Interviewer: The target is a PadR family transcriptional regulator from Streptomyces, and the binder is a nanobody.
Target sequence: MKTSLSLLRVLAALLEKPDDLAYGYDLMKATGLRSGSLYPILARLTAEGWVTRETEESRPSEGPARRYYRLTAHGAAEARRELASAATGLTFGHRPHLGVSGA
Starting binder sequence: EVQLVESGGGLVQPGGSLRLSCAASGFIFQLFYMAWFRQAPGKEREFVAESGLASGVTYGASVVGRFTMSRDDSKNTVYLQMNSLRAEDTAVYYCAALLVTNRGGPYDYWGQGTLVTVSS

Co-folded model of the target and the binder:
Amino acid sequence: MKTSLSLLRVLAALLEKPDDLAYGYDLMKATGLRSGSLYPILARLTAEGWVTRETEESRPSEGPARRYYRLTAHGAAEARRELASAATGLTFGHRPHLGVSGA
Amino acid sequence: EVQLVESGGGLVQPGGSLRLSCAASGFIFQLFYMAWFRQAPGKEREFVAESGLASGVTYGASVVGRFTMSRDDSKNTVYLQMNSLRAEDTAVYYCAALLVTNRGGPYDYWGQGTLVTVSS
């Protein structure tokens, strides 16, 4: 998976509590990304097996079931590697851009 | 080059307020926990506050309820709003940064500090 600043921000937010569930709305708040940027990244992480997308059991009186994301063991290891690599770089400006088509 | 530059320190009377700022550069700000520490003359460095990425702010017991930390990712800056200041708040205040994957270890970067003096 190619790395971008937006991807790194999502990975950092997920790694803050790697064993916990993460809701998309909370991830938007933590990363500053809008839904149009965040959800394609989450879809790619899901497709790559870095996170699982799960749904809370819905209760009719509580409205629609919420979706949340959880790092897999593979995803946590990959995310830590990506962040460690980015930290040693210090300047982001020369990193390849991620392809966004079909995301 | 990583830099953390604190500002906003000064002399203030007891009961007064002061707002500190810390401008960060040279690293990807959104990947780091940011924190405030302080050190009074002759004392050990004391934790003041830490701002998580998705979680809120954790405060030291001596300042909870009086100090408020915030971060502005668009300006690569953190703030410490200090209210109801007391003589025992007199210290050099330091900004610090910790990469999220280094949680539990020592902070990676430190600023030079800004002096806050609370005196009648």
Every structure and every binding effect discussed here is computed, and none has been measured in a laboratory.

Interviewer: The starting design is the first reference, and residues are counted sequentially along each chain. Step one is Ser55→Gly, in CDR2 of the binder. What happens?

Designer: It is computed to be neutral, so the reference stays as it is. Ser55 makes two kinds of hydrogen bond to the target's Glu16, one from its backbone and one from its side chain. Gly55 has no side chain to offer and keeps no steady contact with the target. Next to it, the binder's Ala54 also loses its backbone hydrogen bond to Glu16, but it now packs against the target's Ala30. The contacts don't show why losing these hydrogen bonds costs so little.

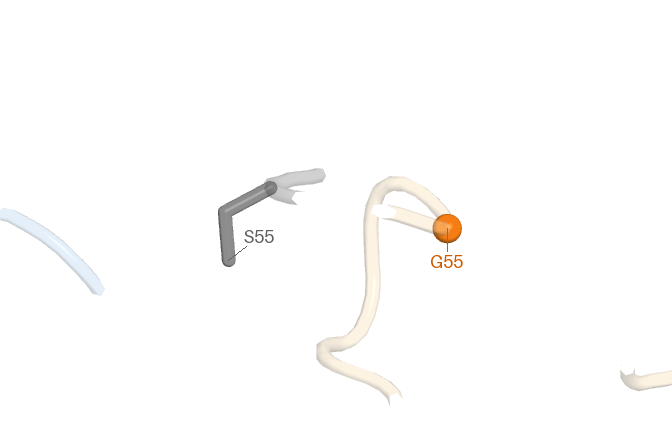
Close-up of Ser55→Gly, with the old side chain in gray and the new residue in orange; target residues are blue in these views, but none is close enough to be drawn here. Only one of the repeated predictions is pictured each time, with dashes for its possible hydrogen bonds; some don't hold up in repeat predictions, and the text doesn't count them.

Interviewer: Next is Leu31→Ile, in CDR1. Both side chains are greasy and similar in size. Does the swap matter?

Designer: Yes, it is computed to be favorable, and the mutated design becomes the new reference. Leu31 sits against Leu8 and Leu83 of the target. Ile31 keeps both and adds Ala12. Elsewhere, the binder's framework residue Asp73 gains a salt bridge with the target's Arg9. A likely reason is that the branched Ile fits this nonpolar patch a little more fully, though the new salt bridge may contribute as well.

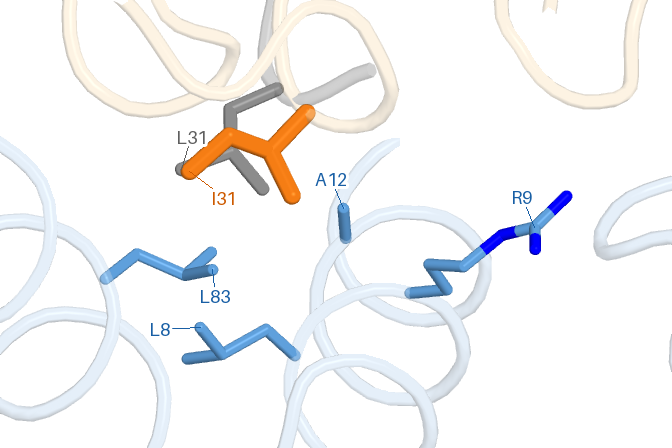
Close-up of Leu31→Ile, with the target's Leu8, Arg9, Ala12 and Leu83.

Interviewer: With Ile31 in place, the next mutation is Val100→Asn in CDR3. It trades a nonpolar side chain for a polar one. How does it fare?

Designer: This one is computed to be unfavorable, and the reference is unchanged. Val100 packs against the target's Ala12. Asn100 still reaches that residue, but through a hydrogen bond from its side chain to the Ala12 backbone. The polar contact apparently doesn't make up for the lost nonpolar packing.

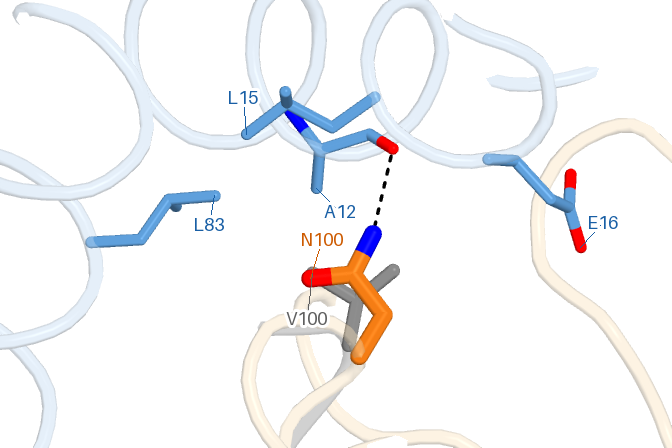
Close-up of Val100→Asn, with the target's Ala12, Leu15, Glu16 and Leu83.

Interviewer: The neighboring residue gets the same replacement: Leu99→Asn, also in CDR3. What do the predictions say?

Designer: They put it on the unfavorable side too; the mutation is not kept. Leu99 rests on the target's Ala87. Asn99 makes only faint contact with Leu83, Ala84 and Ala87. All three are nonpolar, so a shorter, polar side chain probably has little to gain from them.

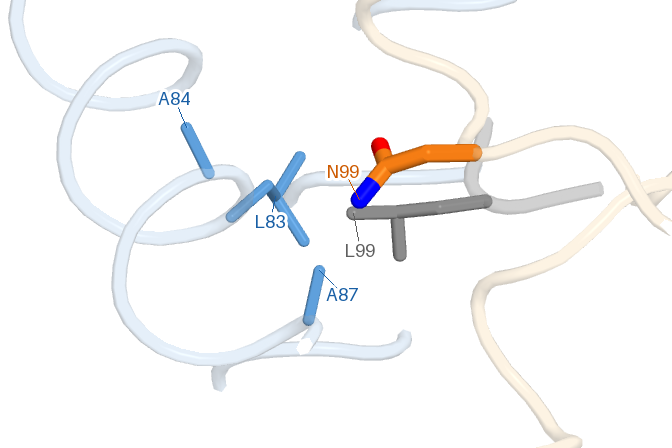
Close-up of Leu99→Asn, with the target's Leu83, Ala84 and Ala87.

Interviewer: Back to CDR1, with Ile28→Met. That keeps the position nonpolar but makes the side chain longer and more flexible. Is that useful?

Designer: No, it is computed to be unfavorable, and the reference keeps Ile28. In the reference, Ile28 packs on the target's Ala86. Met28 gives up that contact and lies against Leu5 and Leu8 instead. It touches more residues, yet it ranks lower. Perhaps the compact Ile simply suits the spot beside Ala86 better.

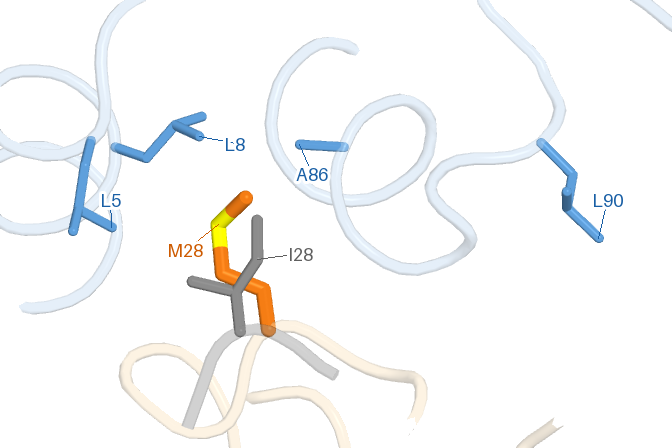
Close-up of Ile28→Met, with the target's Leu5, Leu8, Ala86 and Leu90.

Interviewer: Step six is Arg103→His in CDR3. What does it do to the interface?

Designer: The change is computed to be neutral and isn't carried forward. Arg103 uses its side chain to hydrogen-bond to the backbone of the target's Glu16. His103 has no steady contact with the target at all. The inference is that this particular hydrogen bond adds little to the predicted binding.

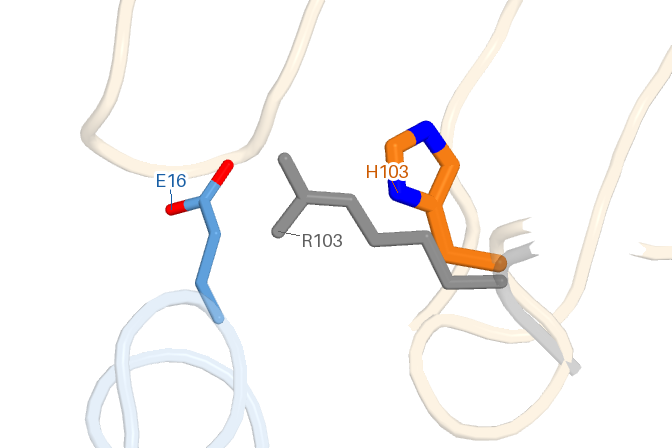
Close-up of Arg103→His, with the target's Glu16.

Interviewer: Then comes Thr101→Met, again in CDR3. Here a small side chain becomes a long nonpolar one. Does the extra reach pay?

Designer: Not noticeably: it is computed to be about as favorable as the reference, which therefore stays. Thr101 packs on the target's Arg80 and Leu83. Met101 holds on to both and adds Ala84. One more small contact seems not to be enough to shift the prediction.

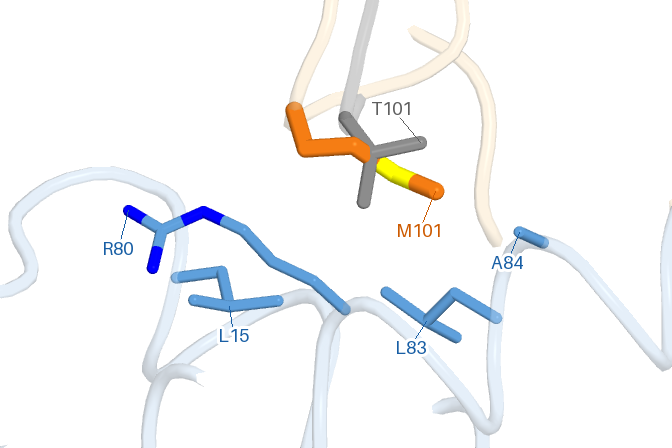
Close-up of Thr101→Met, with the target's Leu15, Arg80, Leu83 and Ala84.

Interviewer: Position 31 returns with Ile31→Trp, which puts a large aromatic where the reference has Ile. What is the result?

Designer: It is computed to be strongly unfavorable, and Ile31 remains. Ile31 nestles against the target's Leu8, Ala12 and Leu83. With Trp31, the modelling doesn't settle on a trustworthy arrangement, so there are no new contacts to interpret. Trp is much bulkier than Ile, and the likeliest explanation is that this site has no room for it.

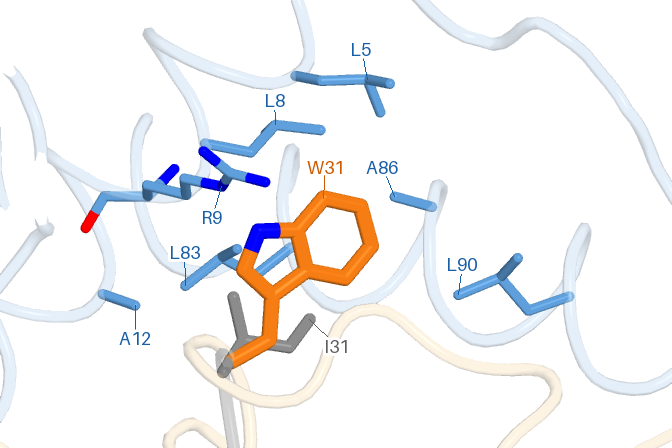
Close-up of Ile31→Trp, with the target's Leu5, Leu8, Arg9, Ala12, Leu83, Ala86 and Leu90.

Interviewer: Another aromatic follows, this time Ile28→Tyr. Does position 28 accept it?

Designer: Tyr28 is computed to be unfavorable, so it is dropped. The contact of Ile28 with the target's Ala86 disappears, and Tyr28 lies against Leu5, Leu8, Arg9 and Leu90. The whole binder shifts in the model, and Ala54 comes to pack on the target's Ala30. As with Met28, a longer side chain finds more neighbors but loses Ala86. Size looks like the common problem, although the shift makes this step harder to read.

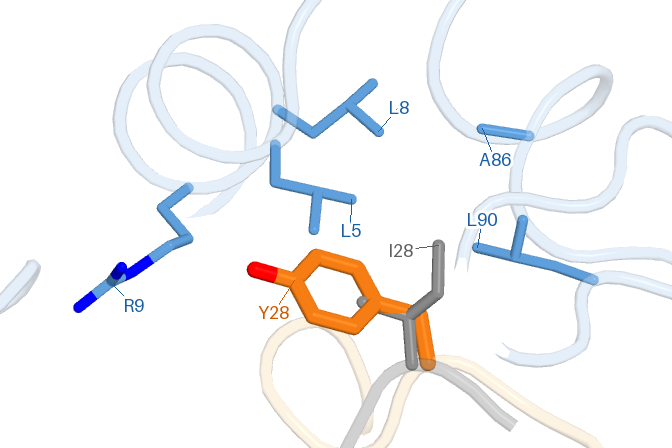
Close-up of Ile28→Tyr, with the target's Leu5, Leu8, Arg9, Ala86 and Leu90.

Interviewer: CDR2 is next, with Leu53→Tyr. What changes there?

Designer: The mutation is computed to be unfavorable, despite a long list of new contacts. Leu53 packs on the target's Ala12, and its backbone hydrogen-bonds to Glu16. Tyr53 keeps the backbone bond. Its side chain hydrogen-bonds to Arg9 and to the backbones of Ala30 and Thr31, and it packs on Arg9, Ala13, Ala30 and Thr31. The binder's Ala54 also gains packing on Glu16. What goes missing is the packing on Ala12, which may be part of the reason. The reference keeps Leu53.

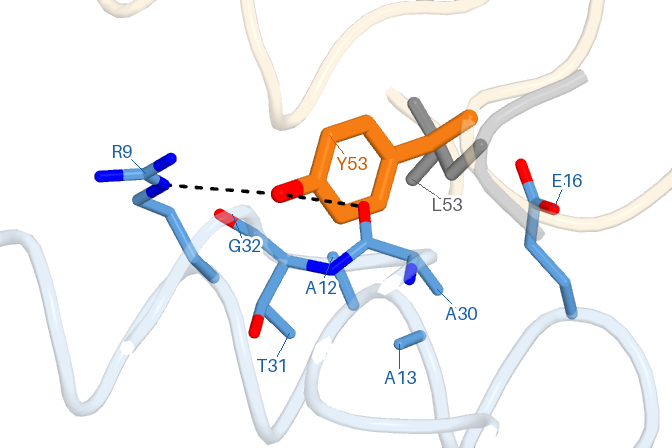
Close-up of Leu53→Tyr, with the target's Arg9, Ala12, Ala13, Glu16, Ala30, Thr31 and Gly32.

Interviewer: Tyr33→Lys, in CDR1, places a positive charge near the target's negatively charged Glu16. Does the charge help?

Designer: It is computed to be neutral, and the reference is kept. Tyr33 packs on Glu16, whereas Lys33 hardly meets it and forms no salt bridge. Opposite charges attract, but here the model shows no close pairing that would turn that into a gain.

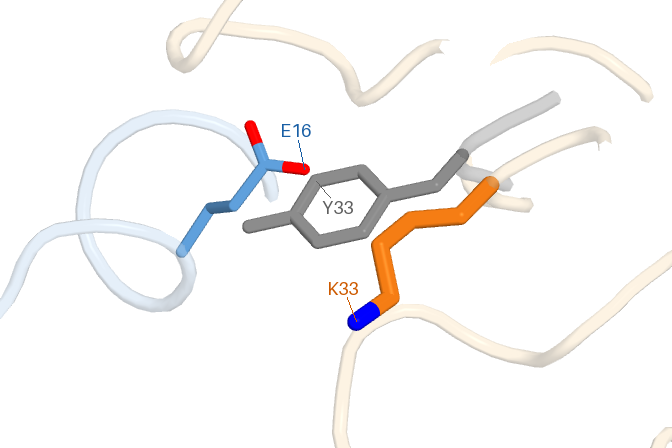
Close-up of Tyr33→Lys, with the target's Glu16.

Interviewer: Position 53 is tried again, as Leu53→Trp. How does this larger aromatic do?

Designer: It is computed to be strongly unfavorable, and Leu53 stays. Trp53 keeps the backbone hydrogen bond to the target's Glu16. Its side chain hydrogen-bonds to the backbones of Arg9 and Ala30 and packs on Arg9, Ala13 and Thr31. Packing on Ala12 is lost, the binder shifts, and Asp73 no longer forms its salt bridge with Arg9. Ala54 does pick up Ala13 and Glu16. Like Tyr53, Trp53 is probably too bulky to sit where Leu53 does.

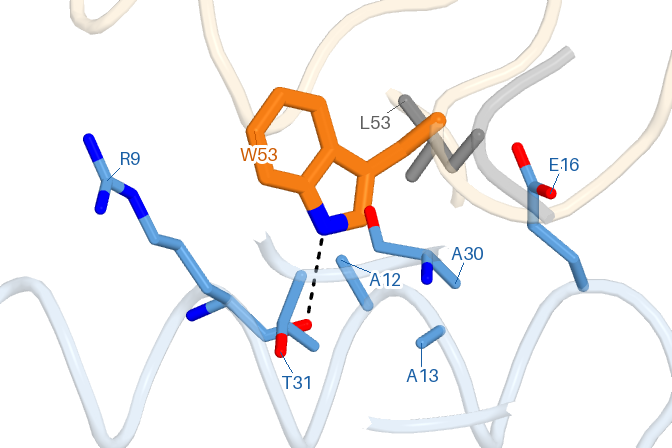
Close-up of Leu53→Trp, with the target's Arg9, Ala12, Ala13, Glu16, Ala30 and Thr31.

Interviewer: One residue along is Ala54→Met, a small side chain replaced by a long nonpolar one. What does it reach?

Designer: Quite a lot, and it is computed to be favorable, so Met54 joins the reference. Ala54 offers the target's Glu16 only a backbone hydrogen bond. Met54 retains that bond and packs on Ala13, Glu16, Asp26, Leu27 and Ala30. The binder also shifts somewhat. The gain plausibly comes from the longer nonpolar side chain covering Ala13, Leu27 and Ala30.

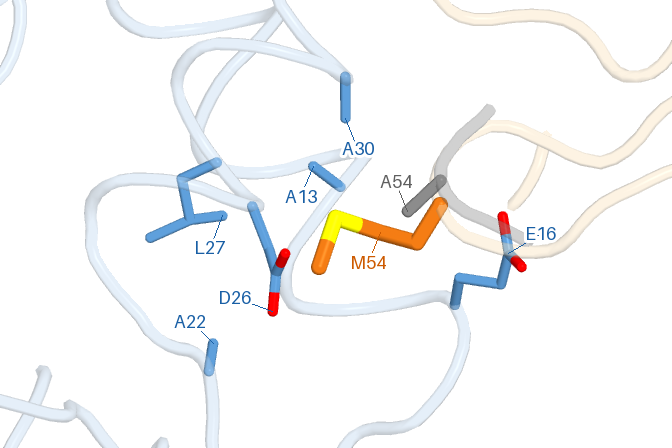
Close-up of Ala54→Met, with the target's Ala13, Glu16, Ala22, Asp26, Leu27 and Ala30.

Interviewer: With Met54 in the reference, Ser55→Arg brings another positive charge up to Glu16. What happens this time?

Designer: Here the salt bridge does form, yet the mutation is computed to be unfavorable. Ser55 hydrogen-bonds to the target's Glu16 through both backbone and side chain. Arg55 keeps the backbone bond, pairs with Glu16 by charge, and packs on Glu16 and Lys17. Tyr33 gains a hydrogen bond to Glu16, while Ile28 loses packing on Leu90. One possible cost is crowding Arg55 against Lys17, which is also positively charged. Ser55 stays.

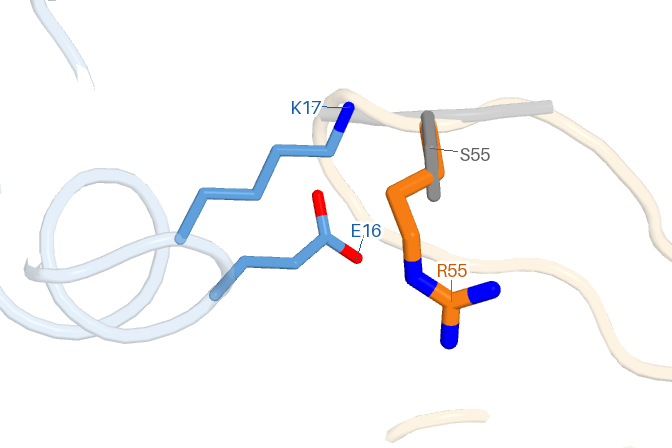
Close-up of Ser55→Arg, with the target's Glu16 and Lys17.

Interviewer: Position 33 comes up again as Tyr33→Leu, swapping an aromatic for a smaller nonpolar side chain. Is there an effect?

Designer: There is: it is computed to be favorable, and Leu33 enters the reference. Both Tyr33 and Leu33 pack on the target's Glu16. What differs is the surroundings, where Val100 now packs on Glu16 and Arg103 forms a salt bridge with it. The smaller Leu may leave its neighbors more room to approach Glu16, but that is only an inference.

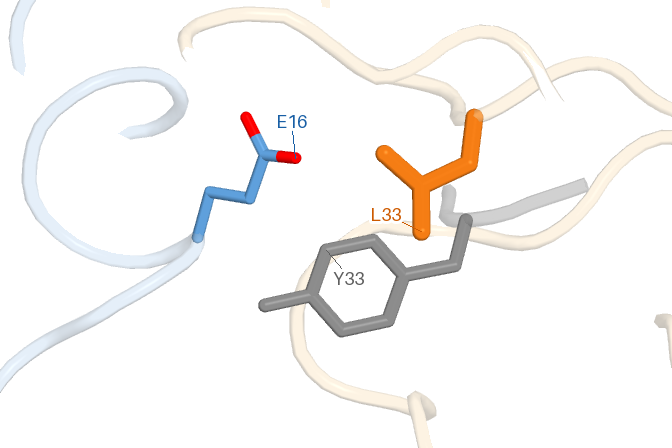
Close-up of Tyr33→Leu, with the target's Glu16.

Interviewer: Arg103 now has that salt bridge, and Arg103→Lys keeps the positive charge. Is the swap equivalent?

Designer: In ranking, yes: it is computed to be neutral, and Arg103 is retained. In contacts, no, because Lys103 only grazes the target's Glu16 and the salt bridge is gone. His103 is neutral as well, so the prediction seems to depend little on what position 103 does.

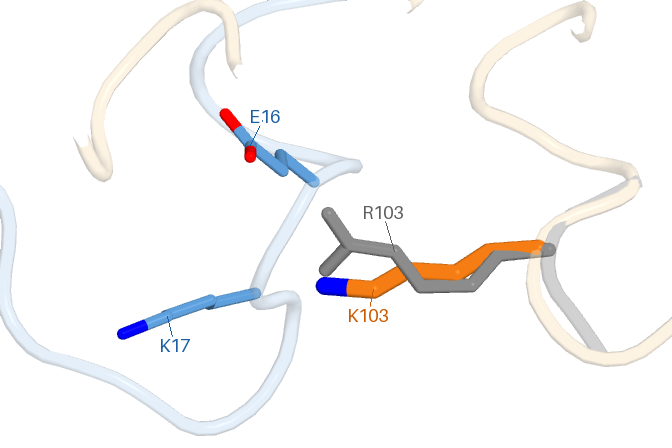
Close-up of Arg103→Lys, with the target's Glu16 and Lys17.

Interviewer: No further steps follow. Which design is the overall best?

Designer: It is the current reference, the starting design with Leu31→Ile/Tyr33→Leu/Ala54→Met. Together, the three mutations are computed to be far more favorable than the start.
Final binder sequence: EVQLVESGGGLVQPGGSLRLSCAASGFIFQIFLMAWFRQAPGKEREFVAESGLMSGVTYGASVVGRFTMSRDDSKNTVYLQMNSLRAEDTAVYYCAALLVTNRGGPYDYWGQGTLVTVSS

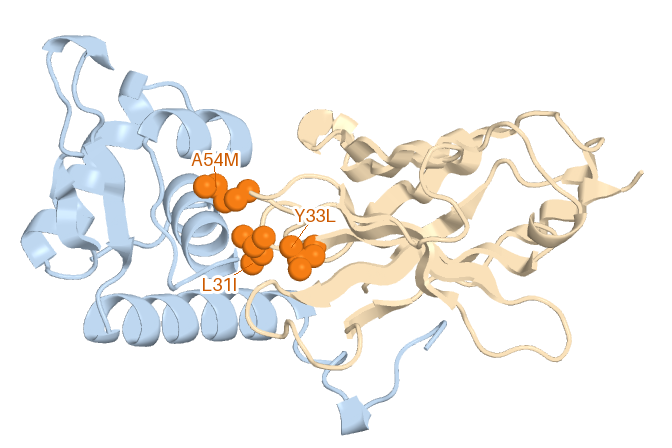
The whole final complex, with the target in pale blue, the binder in pale orange, and the side chains that differ from the start as orange spheres.

Interviewer: So what does this target want from a binder?

Designer: The predictions favor compact nonpolar side chains against its Leu- and Ala-rich helices. Ile suits position 31 beside Leu8, Ala12 and Leu83, and Ile at 28 ranks above both Met and Tyr. Leu53 ranks above Tyr and Trp, even though those make more contacts. In CDR3, Leu99 and Val100 should stay nonpolar, since Asn is unfavorable at each.

Length helps at position 54, where Met spreads over Ala13, Leu27 and Ala30. At 33, Leu ranks above Tyr, and Lys brings no gain.

Around Glu16, adding positive charge is not a reliable route: Arg55 is unfavorable even with a salt bridge. Positions 101 and 103 tolerate the changes tried, as does 55 when it becomes Gly. The main things to avoid are bulky aromatics at 28, 31 and 53, polar Asn at 99 and 100, and judging a mutation by how many contacts it makes.